The target is a phospholipase D-like domain-containing protein from a Candidatus Saccharibacteria bacterium.

Target sequence: MSLLPKIIDNQRKKLIDVFNTIASDYKQVSIATGYWDLLGTQMIIDEFSRYKKIRLLIGREPLIPRHKILEPEPDYPDKDFFFDLERLQPTQELKNLVQQIKGLIHQGVLEVKVYRRSFLYAKCYVFGNYDSDKTIGIIGSSNFTKNGLTHNTELNALESDHRIVTFSPKTKEQEVGHLYWFDQLWGDEKTE

Starting minibinder sequence: NPDFFFLKKDLDEAEELFRKNARRLSSSDIFILPFKIIAYSSSEDEVFERFRLIGRVVREARQ

The predicted pose of the binder on its target:
Amino acid sequence: MSLLPKIIDNQRKKLIDVFNTIASDYKQVSIATGYWDLLGTQMIIDEFSRYKKIRLLIGREPLIPRHKILEPEPDYPDKDFFFDLERLQPTQELKNLVQQIKGLIHQGVLEVKVYRRSFLYAKCYVFGNYDSDKTIGIIGSSNFTKNGLTHNTELNALESDHRIVTFSPKTKEQEVGHLYWFDQLWGDEKTE
Amino acid sequence: NPDFFFLKKDLDEAEELFRKNARRLSSSDIFILPFKIIAYSSSEDEVFERFRLIGRVVREARQ
């Protein structure tokens, strides 16, 4: 594994470039995000189409202000997502992307769930699984969107240590911290 | 309620309920629907037609 940045800010190092550096070394990714878009997916889909498992956990965040009439028109994070959906031109590239996503879903490779127990603001990307010699975990501010992967001013931290820091530091053995956290949310009885 | 989108097997019925409830939905409710549209639509043209519909519904609900 080459040296990887510890901090990923989309200025000195773009998150998509880190993904492209590491993606071929893994066959599984687990993604927790509040938002996603087609353009962000398009940037990595060729790498992910070779994976055995892709888990996408969508969190809940408040979108619509309770006092909408008394506020300036807010700049919602998903504003461009729906504006883009309404105006999409079905180019061959977008048709190919949709076909790839559909195939991954039907093969059972891409699994998408909604976390419902509480609001989920975390953004987390875990490459690898329990059978991997090590996992890479990235946590921070970047949603799984074109802007979160490339353009927005972001702050993300990367951990590539074989041993993963746990929530319970008193144990003699480290648990997989990022993957353990993700699995707990993914397996929550209210998630789906 | 957000769960009605995932309990319905008829995409047209689910989209009508989405339209009626769009102002009350959380981000996760809204962002999961495109995956159901991709998974269950019979063609790419239907996918993009339904994408345009949900985009319009959300835009109108927020005006």
């Amino acid at each position: 594994m080459s040296l990887l940045p510890k901090i990923i800010d989309n200025q000195r190092k773009k998150l998509i470039d880190v993904f492209n550096t590491i993606a071929s070394d893994y066959k599984q990714v687990s993604i927790a995000t509040g938002y996603w878009d087609l353009l962000g997916t398009q940037m990595i889909i060729d790498e992910f189409s070779r994976y055995k498992k892709i888990r996408l956990l969508i969190g809940r965040e408040p979108l619509i202000p309770r006092h909408k009439i008394l506020e300036p028109e807010p700049d919602y994070p998903d504003k461009d997502f729906f504006f883009d959906l309404e105006r999409l031109q079905p180019t061959q590239e977008l048709k190919n992307l949709v076909q790839q996503i559909k195939g991954l879903i039907h093969q059972g490779v891409l699994e998408v769930k909604v976390y419902r127990r509480s609001f989920l603001y975390a953004k987390c990307y875990v490459f690898g699984n329990y059978d991997s010699d090590k996992t890479i975990g990235i946590i921070g501010s970047s949603n799984f969107t074109k802007n979160g992967l490339t353009h927005n001013t972001e702050l993300n931290a990367l951990e590539s240590d074989h041993r993963i820091v746990t929530f319970s530091p008193k144990t003699k053995e480290q648990e997989v911290g990022h993957l353990y956290w993700f699995d707990q949310l993914w397996g929550d009885e209210k998630t789906e | 309620n957000p769960d009605f989108f995932f309990l319905k097997k008829d995409l047209d019925e689910a989209e009508e309920l989405f339209r009626k409830n769009a102002r009350r939905l959380s981000s996760s409710d809204i962002f999961i629907l495109p995956f159901k549209i991709i998974a269950y639509s019979s063609s790419e043209d239907e996918v993009f037609e339904r994408f345009r519909l949900i985009g319009r519904v959300v835009r109108e609900a927020r005006q």

All structures and binding outcomes described here are computed predictions, not measurements.

The first candidate substitutes F to L at position 35 and Q to S at position 63, and is predicted to bind about as well as the starting design, which remains the current lead. In the binder's second helix, F35 contacts target W36, L56, I101, L110 and V112, of which the smaller leucine keeps only W36 and V112. Terminal S63 merely grazes target R66. The reduced hydrophobic packing carries no evident cost in this pairing.

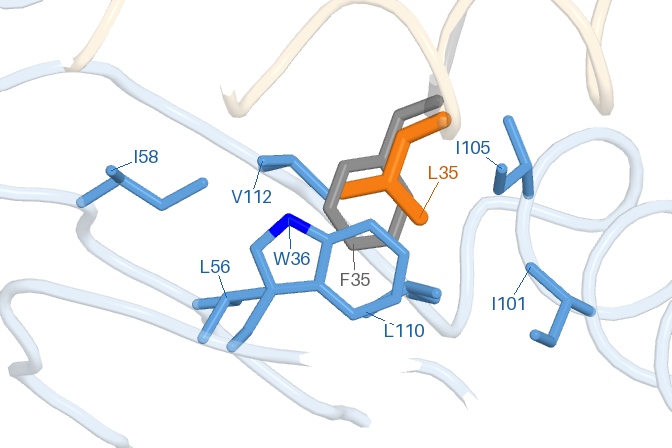
F to L at position 35, with the old side chain gray, the new one orange, and target residues including W36, I101 and V112 blue. Throughout, dashed lines are the polar contacts of just the one model drawn; the text goes by what most predictions agree on, which may be fewer bonds.

For P to A at position 2 with R to Q at position 62, the model estimates little change in binding. The binder loses a glancing contact between P2 and target R116, while neutral Q62, in the third helix, gives up a salt bridge to target D78. Elsewhere, binder E44 gains a hydrogen bond to target Q99, and binder D45 loses its salt bridge to target K95. The bridge to D78 appears dispensable.

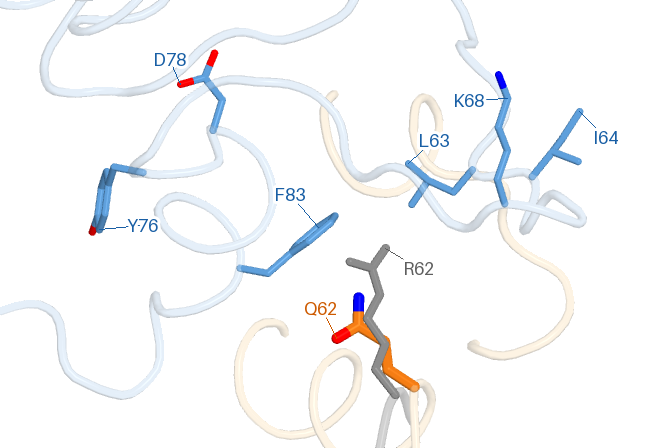
R to Q at position 62, near target L63, D78 and F83.

Evaluated next, S to A at position 28 gives stronger predicted binding and becomes the current lead. Both residues sit early in the second helix against target I58, R60 and V114. Alanine may suit this partly hydrophobic site because it favors a helix and has no hydroxyl needing a partner. Binder E44 and D45 shift as in the preceding candidate, so their rearrangement is unlikely to explain the gain.

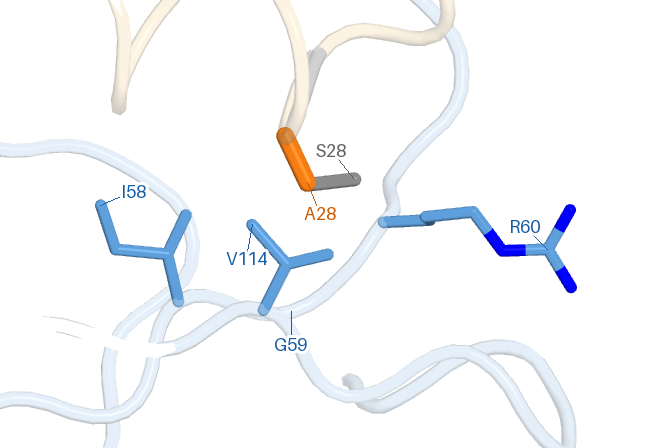
S to A at position 28, beside target I58, R60 and V114.

With A to I at position 28, the binder is expected to bind less well than the current lead. Isoleucine holds none of alanine's contacts steadily, and binder S26 and F31 lose contact with target R60 and F82, respectively. The branched side chain is probably too bulky and displaces this end of the helix.

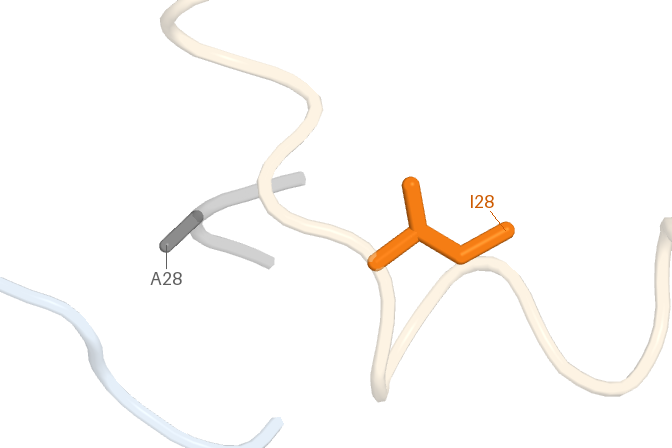
A to I at position 28, with the old binder laid onto the new pose and no target residue close enough to draw.

The model estimates that R to Y at position 52 diminishes binding. Both side chains lie against target E86 from the third helix, so the contacts do not explain the loss. One possibility is that a positive charge is useful beside this acidic residue.

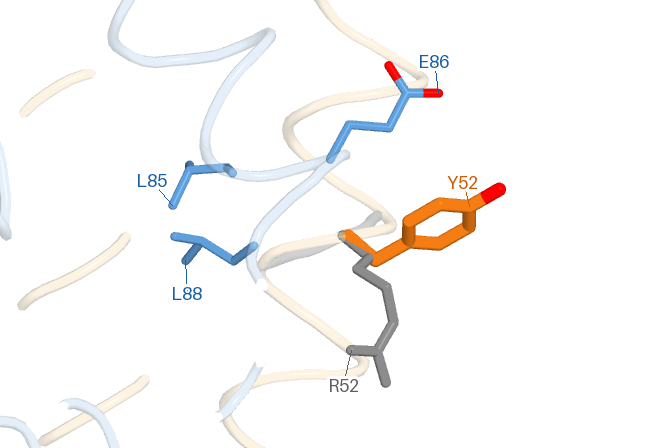
R to Y at position 52, near target L85, E86 and L88.

A candidate with D to S at position 29 is predicted to bind as strongly as the current lead. In the second helix, a hydrogen bond replaces the salt bridge to target R116, and binder S26, A28 and F31 each shed some packing. A neutral polar partner seems sufficient for this arginine.

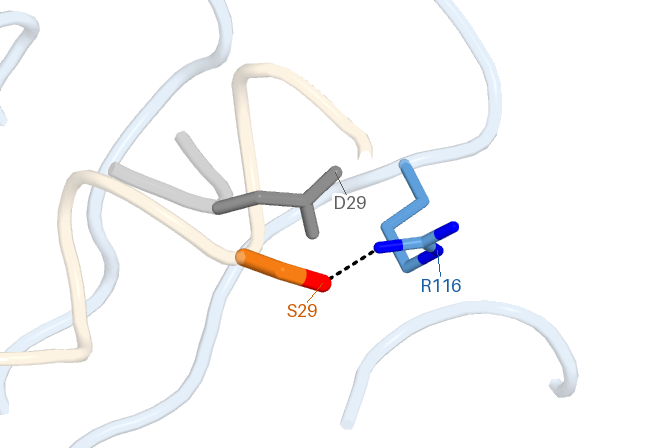
D to S at position 29, beside target R116.

Substituting A to G at position 28 makes predicted binding far weaker. No reliable bound arrangement emerges, so new contacts cannot be described. Glycine removes the methyl group facing target I58, R60 and V114 and may also loosen the helix. Together, the variants suggest that this position needs a side chain, but a small one.

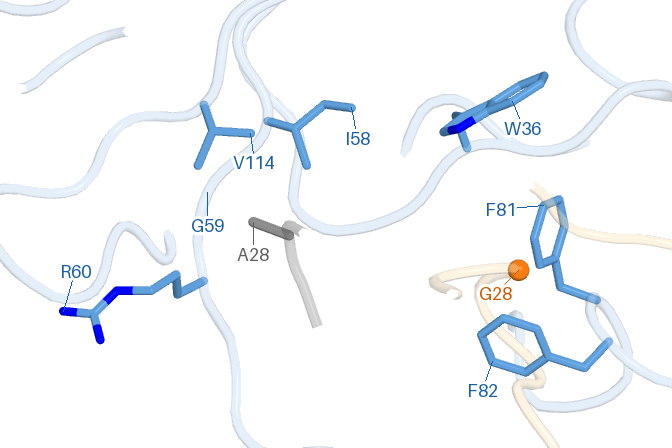
A to G at position 28, laid onto the earlier pose near target I58, R60 and V114.

The model estimates that I to A at position 32 with A to L at position 39 reduces binding. Both lie in the second helix. I32 rests on target V112, K113 and V114, whereas alanine only brushes I58 and V114. L39 contacts target I105 and H106 but loses the backbone hydrogen bond to H106. Lost hydrophobic bulk at position 32 is a plausible cause, although neither substitution is tested alone.

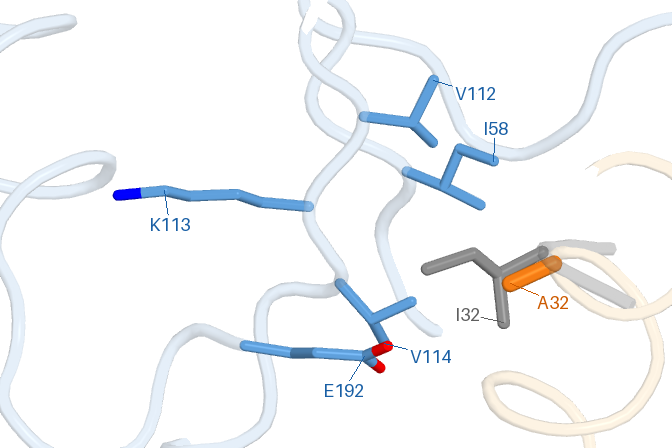
I to A at position 32, near target I58, V112, K113 and V114.

On evaluation, N to S at position 1 with F to L at position 51 binds far more weakly in the prediction, and no dependable complex is obtained. Binder N1 has no stable target contact, while F51 reaches from the third helix to target L38, L85 and L88. Losing the aromatic ring from this leucine cluster is the likelier cause, though the pairing leaves that unproven.

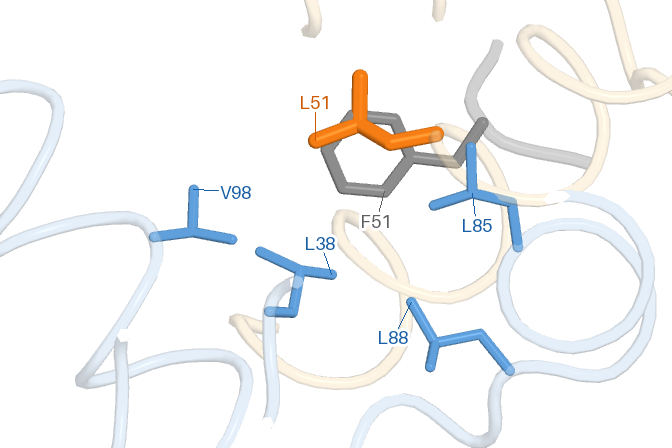
F to L at position 51, laid onto the earlier pose among target L38, L85, L88 and V98.

The variant with N to L at position 1 and R to E at position 59 is expected to bind less well. Position 1 still makes no lasting contact. In the third helix, the charge reversal keeps packing against target F83 but trades a salt bridge with target E86 for one with R66. Placing a carboxylate near E86 may cost more than the new bridge returns, although the terminal substitution could also contribute.

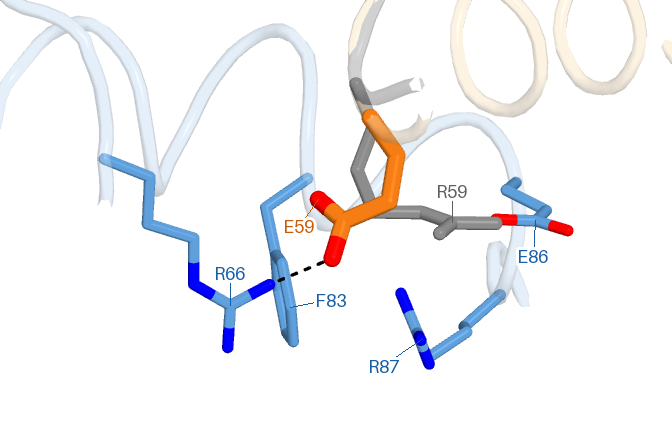
R to E at position 59, near target R66, F83 and E86.

For F to Y at position 31, the model estimates a severe loss of binding and finds no convincing placement for the binder. F31, in the second helix, nestles among target Y35, W36, I58, F81 and F82, and its backbone hydrogen-bonds to W36. This largely aromatic pocket probably lacks either room or a polar partner for the added hydroxyl.

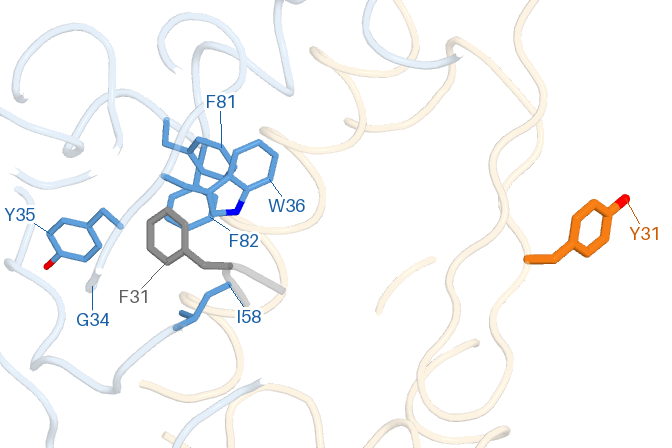
F to Y at position 31, laid onto the earlier pose among target Y35, W36, I58, F81 and F82.

Evaluated together, S to D at position 27 and P to Q at position 34 give stronger predicted binding, and this candidate becomes the current lead. Binder S27 touches target L63 and hydrogen-bonds to the backbone of target E61, whereas D27 hydrogen-bonds to target Y35 and lies against Y35 and F82. Binder P34 rests on target W36 and F81, but Q34 only skims W36, F82 and L85. Elsewhere, binder D45 regains its bridge to target K95, and binder F31 loses its backbone bond to W36. The gain could reflect the new bond to Y35, a more regular second helix without proline, or both.

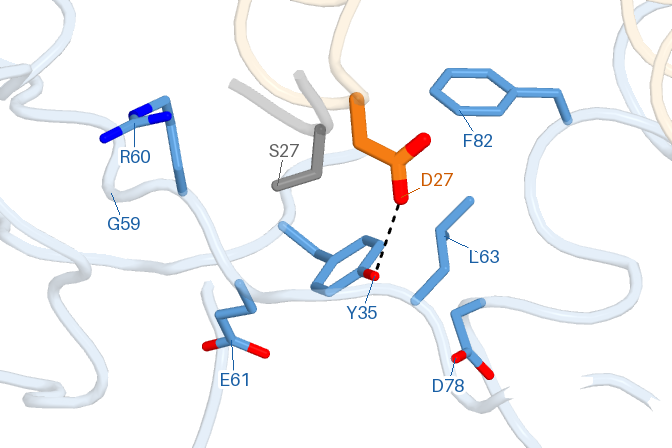
S to D at position 27, near target Y35, E61, L63 and F82.

With F to I at position 48, the binder is expected to bind about as well as the current lead. From the third helix, F48 spans target L88, P90, L94, K95 and V98, while isoleucine reaches only P90 and L94. Binder R52 gains a hydrogen bond to the backbone of target E86, which may partly compensate. A smaller hydrophobic residue appears adequate here.

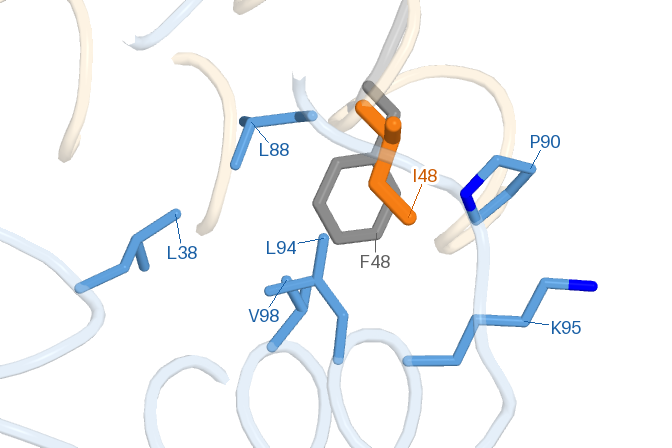
F to I at position 48, near target L88, P90, L94, K95 and V98.

The model estimates that D to E at position 45 leaves binding essentially unchanged. Either carboxylate forms a salt bridge from the third helix to target K95, whose flexible side chain presumably accommodates the extra length.

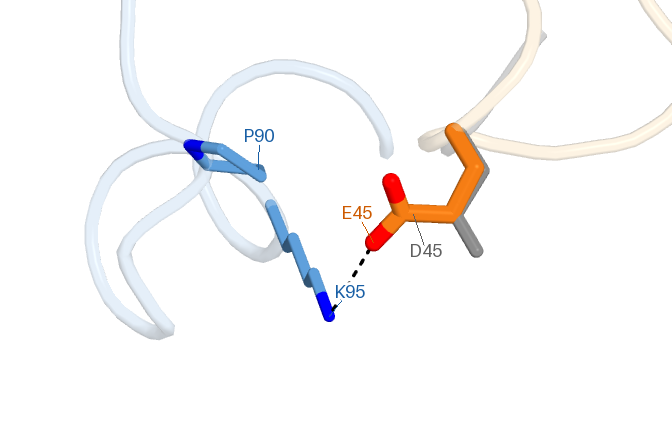
D to E at position 45, near target P90 and K95.

A candidate with A to E at position 39 matches the current lead in predicted binding. At the end of the second helix, glutamate retains both the packing on target I105 and the backbone hydrogen bond to target H106. That bond needs no particular side chain, and the new charge can probably face solvent.

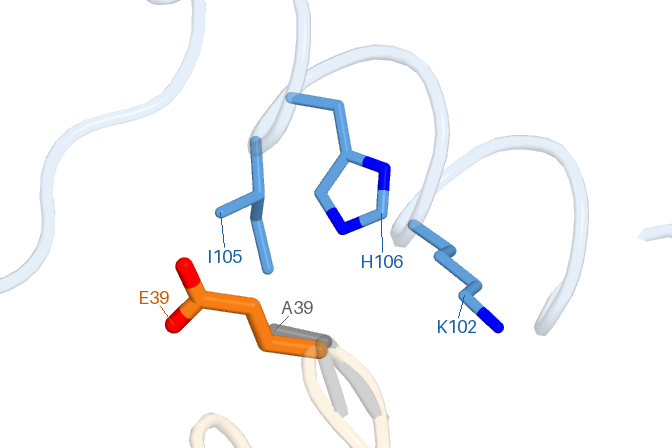
A to E at position 39, near target K102, I105 and H106.

Substituting R to K at position 52 gives about the same predicted binding. Lysine stays against target E86 but loses arginine's hydrogen bond to the backbone of target L88. Set beside the weaker tyrosine variant, made on an earlier lead, this suggests that a flexible, positive side chain matters more than that bond.

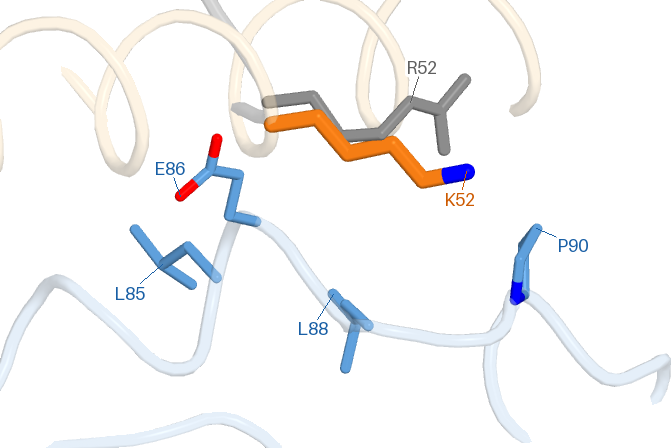
R to K at position 52, near target L85, E86, L88 and P90.

For E to D at position 44, the model estimates no appreciable change in binding. Early in the third helix, the shorter aspartate keeps contact with target K95, loses V98 and gains a hydrogen bond to Q99. The exchange appears roughly even, and the current lead is retained.

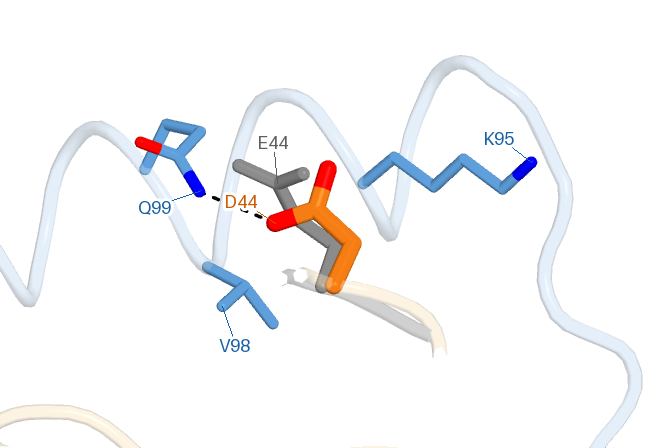
E to D at position 44, near target K95, V98 and Q99.

The best design overall carries S to D at position 27, S to A at position 28 and P to Q at position 34. It has a confidently modelled interface and is predicted to bind far better than the starting design.

Final sequence: NPDFFFLKKDLDEAEELFRKNARRLSDADIFILQFKIIAYSSSEDEVFERFRLIGRVVREARQ

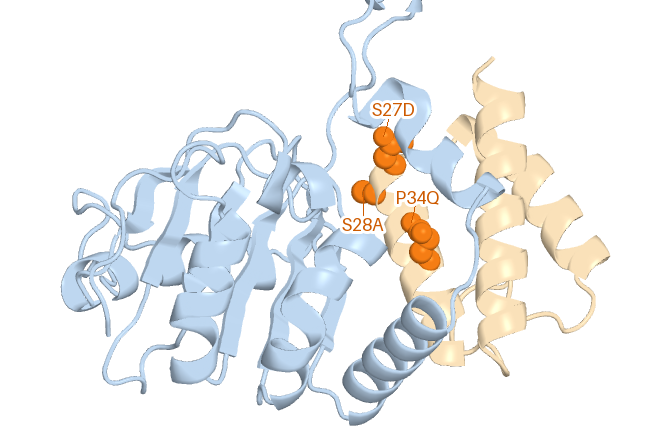
The final complex, with the target pale blue, the binder pale orange and the side chains that differ from the start as orange spheres.

Against this target, the predictions favor a hydrophobic face built from the binder's second and third helices. They favor phenylalanine at position 31, in the pocket around target W36, and alanine at position 28, against target R60 and V114. Paired substitutions also support keeping F51 against the target's leucine cluster and I32 against target V112 and V114, and adopting D27 together with Q34. Smaller hydrophobic residues appear acceptable at positions 35 and 48.

Around this core, the predictions favor positive side chains at position 52 and probably 59, facing target E86. Positions 44 and 45 accept either acidic residue near target K95, and positions 29, 39 and 62 tolerate the polar substitutions tried. The choices to avoid are glycine or a bulky branched residue at position 28, tyrosine at 31 or 52 and, less certainly, smaller side chains at 32 and 51 or a negative charge at 59.